# A nanobody against a DNA polymerase beta domain protein

The surface this nanobody covered was mostly one helical face of its target, a 97-residue region of a bacterial DNA polymerase beta domain-containing protein. That face mixed greasy side chains, tyrosines and glutamates, with a second helix on one side and a strand on the other. Every structure and outcome here was computed, with a model's rating of the interface standing in for a binding experiment.

Target sequence: MKTFNEIKKRLSEQKPILLKKYKVNRLGIFGSYVRGDQHQSSDLDVLIDYEDAPSLITLIELEYYLSEIVGVKVDLVTNKGIKPQLKDSIIKEVVYV

Starting nanobody, 126 residues: QVQLQESGGGLVAAGGSLRLSCAASGNIDSINREGWYRQAPGKERELVASIFIFGIINYADSVKGRFTISRDNAKNTVYLAMASLKPEDTAVYYCAAAVFSLSGSSYHYASSTEYWGQGTQVTVSS

Modelled complex:
Amino acid sequence: MKTFNEIKKRLSEQKPILLKKYKVNRLGIFGSYVRGDQHQSSDLDVLIDYEDAPSLITLIELEYYLSEIVGVKVDLVTNKGIKPQLKDSIIKEVVYV
Amino acid sequence: QVQLQESGGGLVAAGGSLRLSCAASGNIDSINREGWYRQAPGKERELVASIFIFGIINYADSVKGRFTISRDNAKNTVYLAMASLKPEDTAVYYCAAAVFSLSGSSYHYASSTEYWGQGTQVTVSS
């Protein structure tokens, strides 16, 4: 199981490509990996921000790609797709990479 | 359905080069990601390189700078150019394709279907 710091490093390395090619302007981690209560089967919760919404198929591809890079299943969440009742708690815990 | 056929494997001396090809047929317009995997005797299958429809390419650390993945869309073929080959690159190399689908109106309900080739042997002699 990769450490939080290793995951952060790998995701940070992708920022230039994501910004340049897909207009993703921020990338963050939240959930169990940030809180330290993850287990072997935990998904990695990743938040992205953008100005122009990607297509749904593009989001699936990005999710798959990021999962390959970090070696765990990524659960990709868009800032605009956060359920309103969860927004404050996610924003408080997110660690931007 | 997607069918994949690898070719280009063989025996090569250390330091040499090979180019693998993966020809895709069938429902090829649905492919979102293609990749090369390898499996050496007694080891688990590992990713070597992948290429996504939107242009992102990923390489395993062990092959960066030595291997290059590319796609010829006119021929529906993905290539793996392998240079500076080492004995530890000896393995059966498999081509794989992923097809992404939605089960609803959200990408969170997405799934992927994987298609695999039969494999091609690469042997690097010292």
């Amino acid at each position: 199981m990769k450490t939080f710091n290793e995951i952060k490093k790998r995701l940070s390395e992708q920022k230039p490509i994501l910004l340049k090619k897909y207009k993703v302007n921020r990338l963050g981690i939240f959930g169990s990996y940030v809180r330290g209560d993850q287990h072997q089967s935990s998904d990695l919760d990743v938040l992205i921000d953008y100005e122009d919404a990607p297509s749904l198929i593009t989001l699936i591809e990005l999710e798959y790609y990021l999962s390959e890079i970090v070696g765990v299943k990524v659960d990709l969440v868009t800032n605009k797709g956060i359920k309103p009742q969860l927004k404050d708690s996610i924003i408080k815990e997110v660690v931007y990479v | 359905q997607v069918q994949l056929q690898e070719s280009g494997g063989g025996l090569v001396a250390a330091g040499g080069s090979l180019r693998l090809s993966c020809a895709a047929s069938g429902n090829i317009d649905s492919i979102n990601r293609e990749g090369w995997y390898r499996q050496a005797p007694g080891k688990e299958r590992e990713l070597v390189a992948s290429i996504f429809i939107f242009g992102i390419i990923n390489y395993a650390d062990s092959v960066k700078g030595r291997f290059t993945i590319s796609r010829d869309n006119a021929k529906n073929t993905v290539y793996l150019a392998m240079a500076s080959l080492k004995p530890e690159d000896t393995a059966v190399y498999y081509c794989a394709a992923a097809v992404f689908s939605l089960s609803g109106s959200s990408y969170h309900y997405a799934s992927s279907t994987e298609y695999w080739g039969q494999g091609t042997q690469v042997t690097v002699s010292s």

Numbering ran sequentially along each chain, without an antibody scheme. At the outset, the binder's CDR1 and CDR2 loops gathered around target Y64, Y65 and E68, with CDR2 also reaching Y22 and E61. CDR3 lay over target L56, L59 and I60 and hydrogen-bonded to the strand at D75 and L76.

A script chose the swaps, always in the binder. Each trial was built on and compared with the incumbent, the best design up to that point.

## CDR2 along the helix

Trial 1 made the swap F54S in CDR2, and the result was predicted to bind better. The phenylalanine had rested against target Y22 and E61, whereas the serine gave E61 a hydrogen bond. A carboxylate likely made a better partner for a small hydroxyl than for a greasy ring. S54 became part of the incumbent.

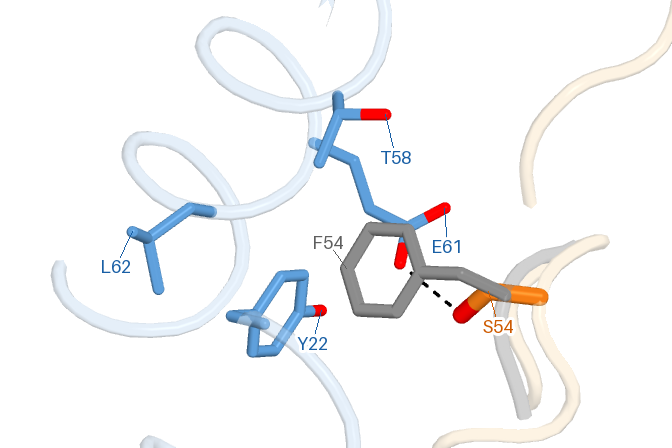
F54S near target Y22, T58, E61 and L62, with the old side chain in gray, the new one in orange and the target's residues in blue. Each close-up shows one of several predicted models, with close polar atoms joined by dashes; the text counts only contacts that most of the models share.

Trial 2 tried F52N, two positions earlier in the loop, and it was far inferior by the score. The binder's F52 had lain against target E61, Y64, Y65 and E68. With asparagine there, the model could not place the binder reliably, so there were no new contacts to read. A short polar side chain probably could not replace a ring spanning two turns of helix. F52 stayed.

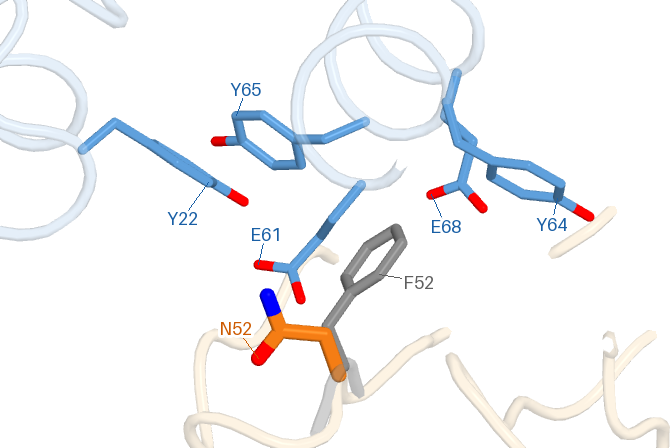
F52N drawn in the incumbent's pose, with target E61, Y64, Y65 and E68.

## CDR1 facing Y64 and E68

In trial 3, R33L in CDR1 was expected to hurt badly. The arginine had leaned on target Y64 and formed a salt bridge with E68, and the leucine variant yielded no trustworthy arrangement of the two proteins. Leucine offered hydrocarbon for packing but lacked arginine's reach and charge, a plausible reason for the loss. The swap was dropped.

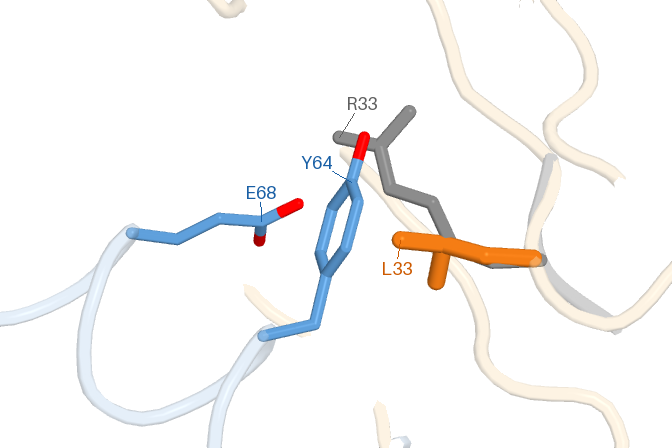
R33L overlaid on the incumbent's pose beside target Y64 and E68.

Trial 4 put glycine at the same position, R33G, and this design was predicted to bind far worse. Nothing remained of the side chain that had met target Y64 and E68, and again the binder's placement was uncertain. Neither replacement could pair with the glutamate, which suggested that the salt bridge mattered. The incumbent kept R33.

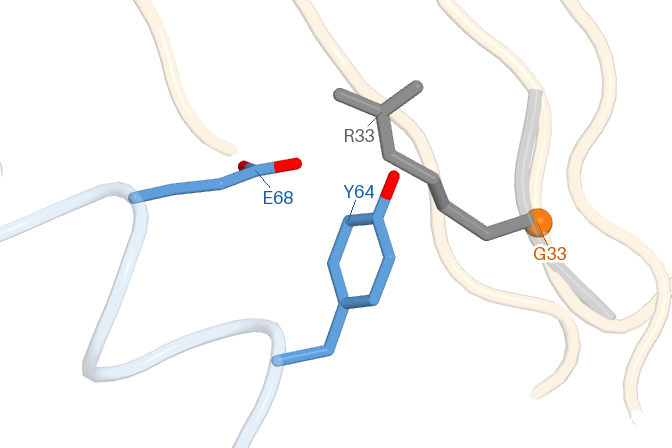
R33G shown in the incumbent's pose, with target Y64 and E68.

## CDR2 between Y22 and Y65

The swap in trial 5 was I56F in CDR2, and it came out superior by the score. Isoleucine had touched target K21, Y22 and Y65. Phenylalanine kept both tyrosines and traded K21 for E61 and L62, so the broader ring seemed to fill the space between the helices more fully. Elsewhere, binder N32 gained packing and a hydrogen bond with target E61, and the backbone of S54 bonded to target Y22, while binder A98 left Y64. F56 was carried forward.

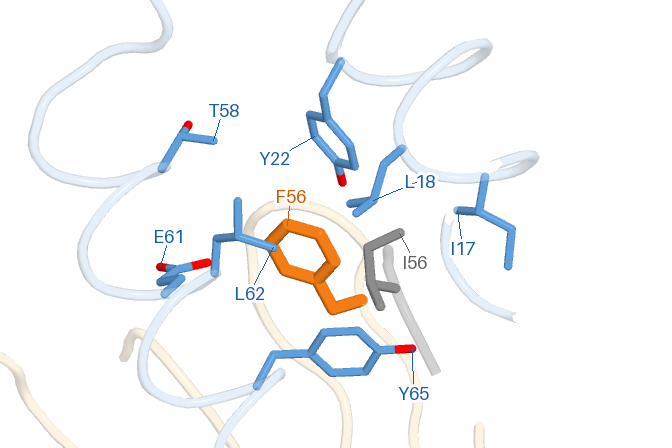
I56F among target L18, Y22, E61, L62 and Y65.

Trial 6 tested N58F, also in CDR2, which left predicted binding about the same. Asparagine had sat against target Y65 and I69 and hydrogen-bonded to E68. Phenylalanine lay against all three but could not make that bond. Added packing may have offset the lost polar contact. N58 remained.

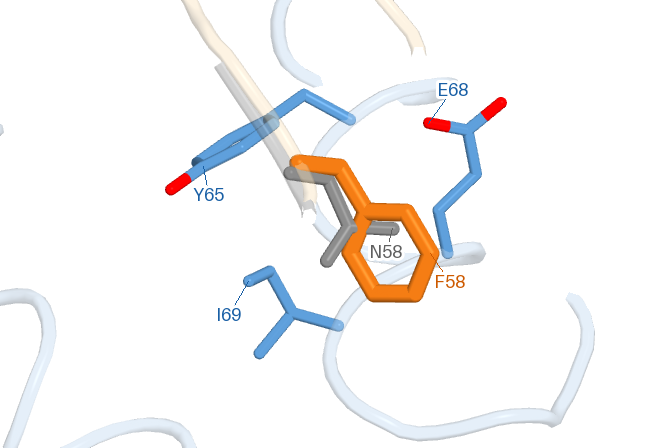
N58F next to target Y65, E68 and I69.

Trial 7 brought I53S to the same loop, a swap expected to help. The isoleucine had only grazed target E61, but serine hydrogen-bonded to it through both side chain and backbone. As at position 54, a small donor appeared to suit this glutamate better than a hydrophobic group. The gain came even though binder R33 stopped packing on target Y64 and binder E114 lost its hydrogen bond to that tyrosine. S53 joined the incumbent.

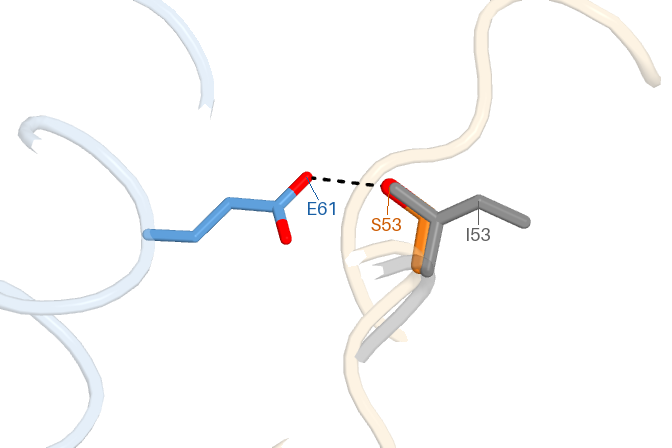
I53S beside target E61.

## Across the three loops

Trial 8 combined R33G in CDR1, N58F in CDR2 and S101V in CDR3, and the design was far inferior by the score. The binder settled into a different pose. Position 33 lost its salt bridge with target E68 and merely brushed I60. Position 58 abandoned target Y65, E68 and I69 for Y50, A53, P54 and L59, while position 101 had no lasting contact before or after. R33G was the likeliest culprit, given the earlier single swaps, though S101V was never tested alone. None of the three was kept.

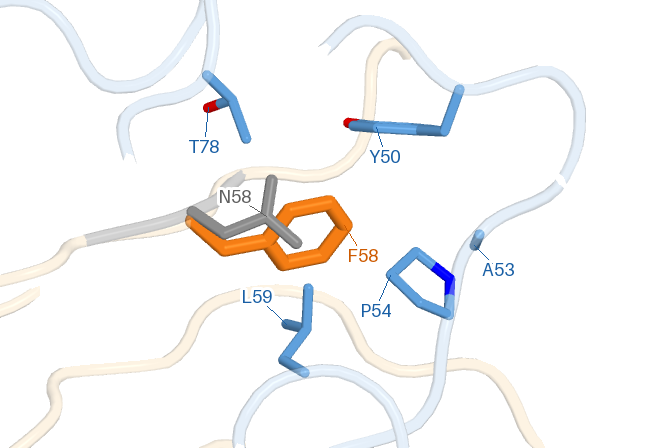
N58F in an overlay of the two designs, with target Y50, A53, P54, L59 and T78.

Trial 9 joined F52K in CDR2 with F100L and S111Y in CDR3, and together they were expected to hurt severely. Binder F52 had covered target E61, Y64, Y65 and E68, F100 had covered I60, E61 and Y64, and S111 had scarcely reached Y64. The variant had no dependable pose. Removing two rings from around Y64 was a plausible cause, but the blame could not be assigned to one swap. The incumbent stood.

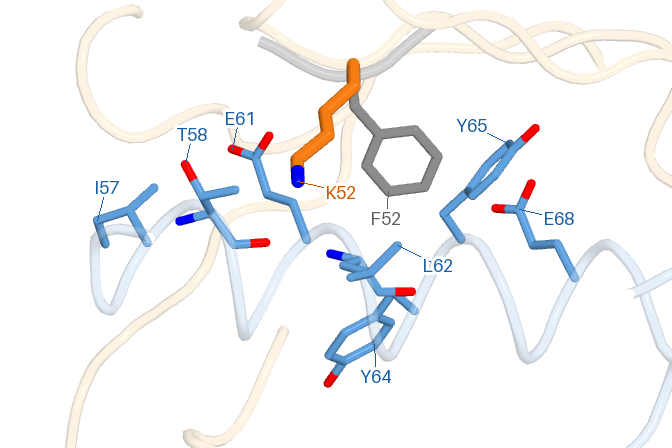
F52K placed in the incumbent's pose, with target E61, Y64, Y65 and E68.

## Around E68

With S50L in CDR2, trial 10 was predicted to bind much worse. Serine had hydrogen-bonded to target E68, whereas leucine could only press against it. The glutamate also lost its salt bridge with binder R33, its hydrogen bond with N58 and its packing with framework L47. A new bond from the backbone of binder G55 to target Y22 did not make up for this. The bulky, nonpolar leucine apparently disrupted the whole network around the charge, and S50 was retained.

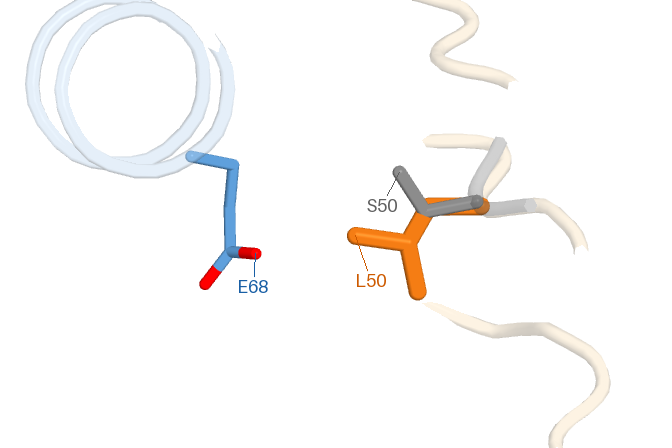
S50L beside target E68.

Trial 11 made the swap F52Y, and by the score it was roughly level with the incumbent. Tyrosine preserved the ring's packing on target E61, Y64, Y65 and E68 and added a hydrogen bond to E68. That bond brought no clear gain, perhaps because the glutamate already had several partners. The incumbent kept phenylalanine.

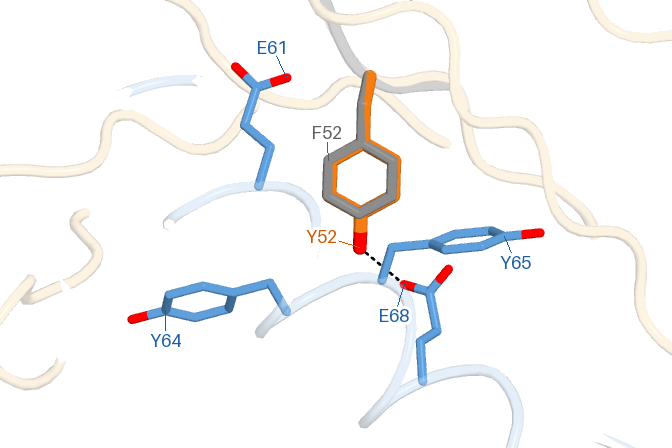
F52Y with target E61, Y64, Y65 and E68.

## CDR3 and the loop beside E61

In trial 12, S105L in CDR3 was expected neither to help nor to hurt. Neither serine nor leucine held a steady contact with the target, so the added hydrophobic surface presumably had nothing to cover. Binder R33 regained its packing on target Y64, to no evident benefit. The swap was set aside.

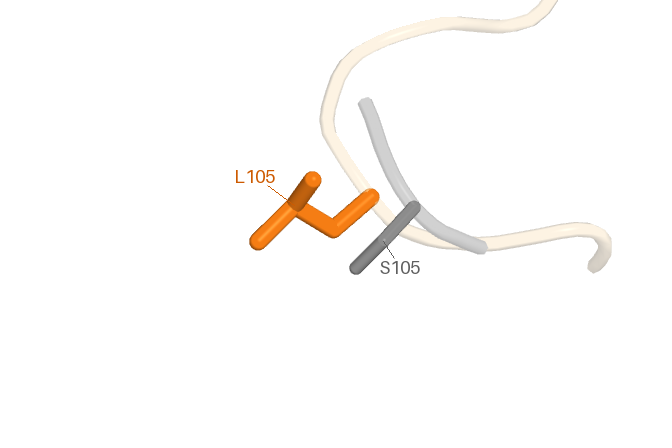
S105L, with no target residue near enough to be drawn.

Trial 13 tried S53T in CDR2, and predicted binding hardly moved. Threonine made the same side-chain and backbone hydrogen bonds to target E61 as serine had. The hydroxyl seemed to be what counted, with the extra methyl group simply tolerated. S53 stayed.

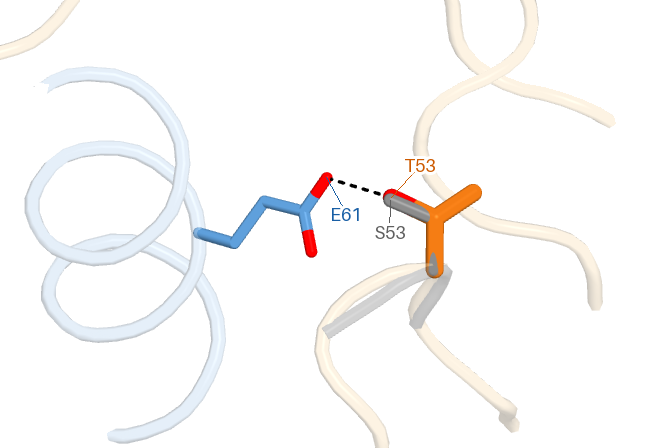
S53T next to target E61.

## The helix face at Y64

Trial 14 introduced F52L in CDR2, which proved far inferior by the score. Leucine held on to target E61 and Y65 but no longer reached Y64 or E68. Binder N58 came off target Y65, F100 came off I60, and framework D61 lost a salt bridge with target R10. Binder R33 gained packing and a hydrogen bond with Y64, and the G55 backbone bonded to target K21, without rescuing the design. Set beside asparagine and tyrosine, this suggested that position 52 needed a broad aromatic ring, and that being hydrophobic was not enough. Leucine was not adopted.

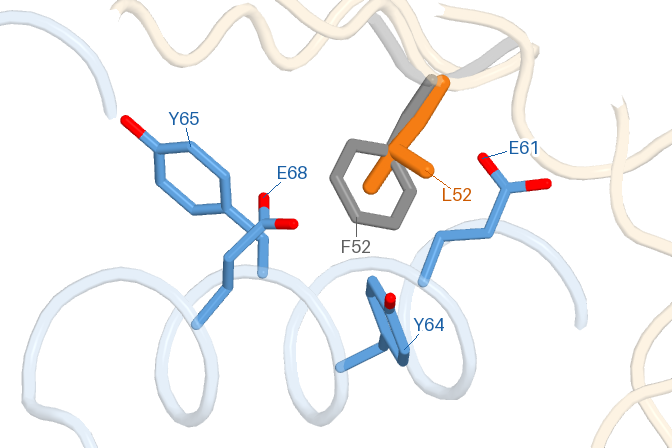
F52L facing target E61, Y64, Y65 and E68.

Trial 15 grouped F52Y in CDR2 with S105N and S106T in CDR3, and the combination was predicted to bind better. Y52 lay on target E61, Y64 and Y65, and hydrogen-bonded to E68 in place of packing on it. Position 105 still had no stable contact, and position 106 went from none to a light touch on target L56.

Other contacts shifted too. Binder Y107 gained a hydrogen bond to the backbone of target T78, and binder R33 and Y109 gained packing on Y64. Packing was lost between binder L102 and target L56, Y107 and target E63, and A110 and target I60. F52Y alone had made little difference, so a resettling of CDR3 may have contributed, but no single swap could be credited. All three entered the incumbent.

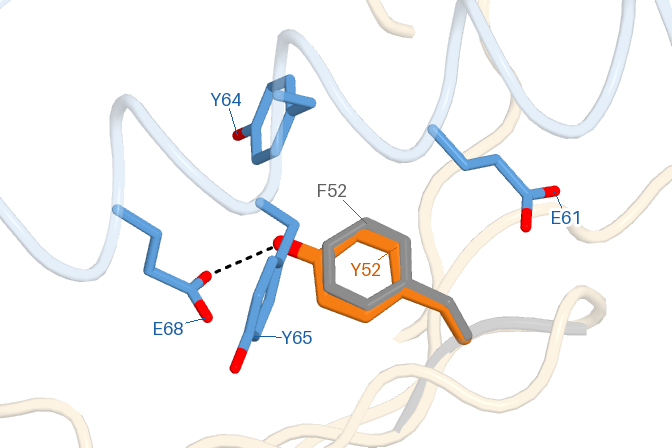
F52Y amid target E61, Y64, Y65 and E68.

Trial 16 made the swap Y109F in CDR3, and the score rated it about equal. Both rings lay against target Y64, and the phenylalanine variant added a hydrogen bond from its backbone to target E63. The tyrosine's hydroxyl appeared dispensable. The incumbent kept Y109.

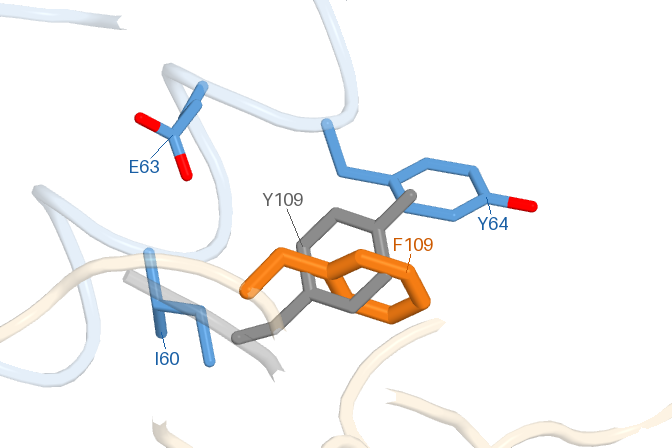
Y109F near target I60, E63 and Y64.

## The whole interface

The best design was the one from trial 15, carrying F52Y, I53S, F54S, I56F, S105N and S106T. It was predicted to bind far better than the starting nanobody, and its interface was modelled with confidence.

Final sequence: QVQLQESGGGLVAAGGSLRLSCAASGNIDSINREGWYRQAPGKERELVASIYSSGFINYADSVKGRFTISRDNAKNTVYLAMASLKPEDTAVYYCAAAVFSLSGNTYHYASSTEYWGQGTQVTVSS

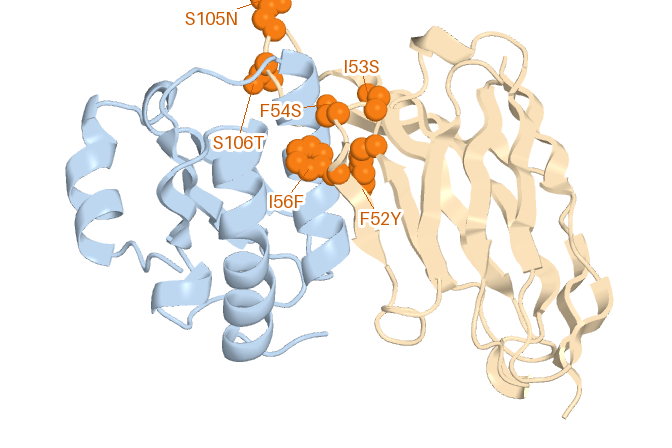
The final complex, with the target in pale blue, the binder in pale orange and the side chains that differ from the start as orange spheres.

So what did this target want? The predictions favored polar partners for two of its glutamates. Target E68 was served by binder R33, with its long, positive side chain, and by the small hydroxyl of S50, while position 58 could be asparagine or phenylalanine. Target E61 favored small donors, serine or threonine at binder position 53 and serine at 54.

Around those charges, the predictions favored rings: phenylalanine or tyrosine at binder position 52, across target Y64 and Y65, and phenylalanine at 56, against target Y22, L62 and Y65. In CDR3, F100 covered target I60 and Y64, and Y107 bonded to the strand backbone at target L76 and T78, though neither was varied alone. Position 109 accepted tyrosine or phenylalanine, and added grease at 105 brought nothing.

The swaps to avoid, by these predictions, were those that removed the arginine at 33, crowded target E68 with a hydrophobic side chain at 50, or took the aromatic ring away from 52.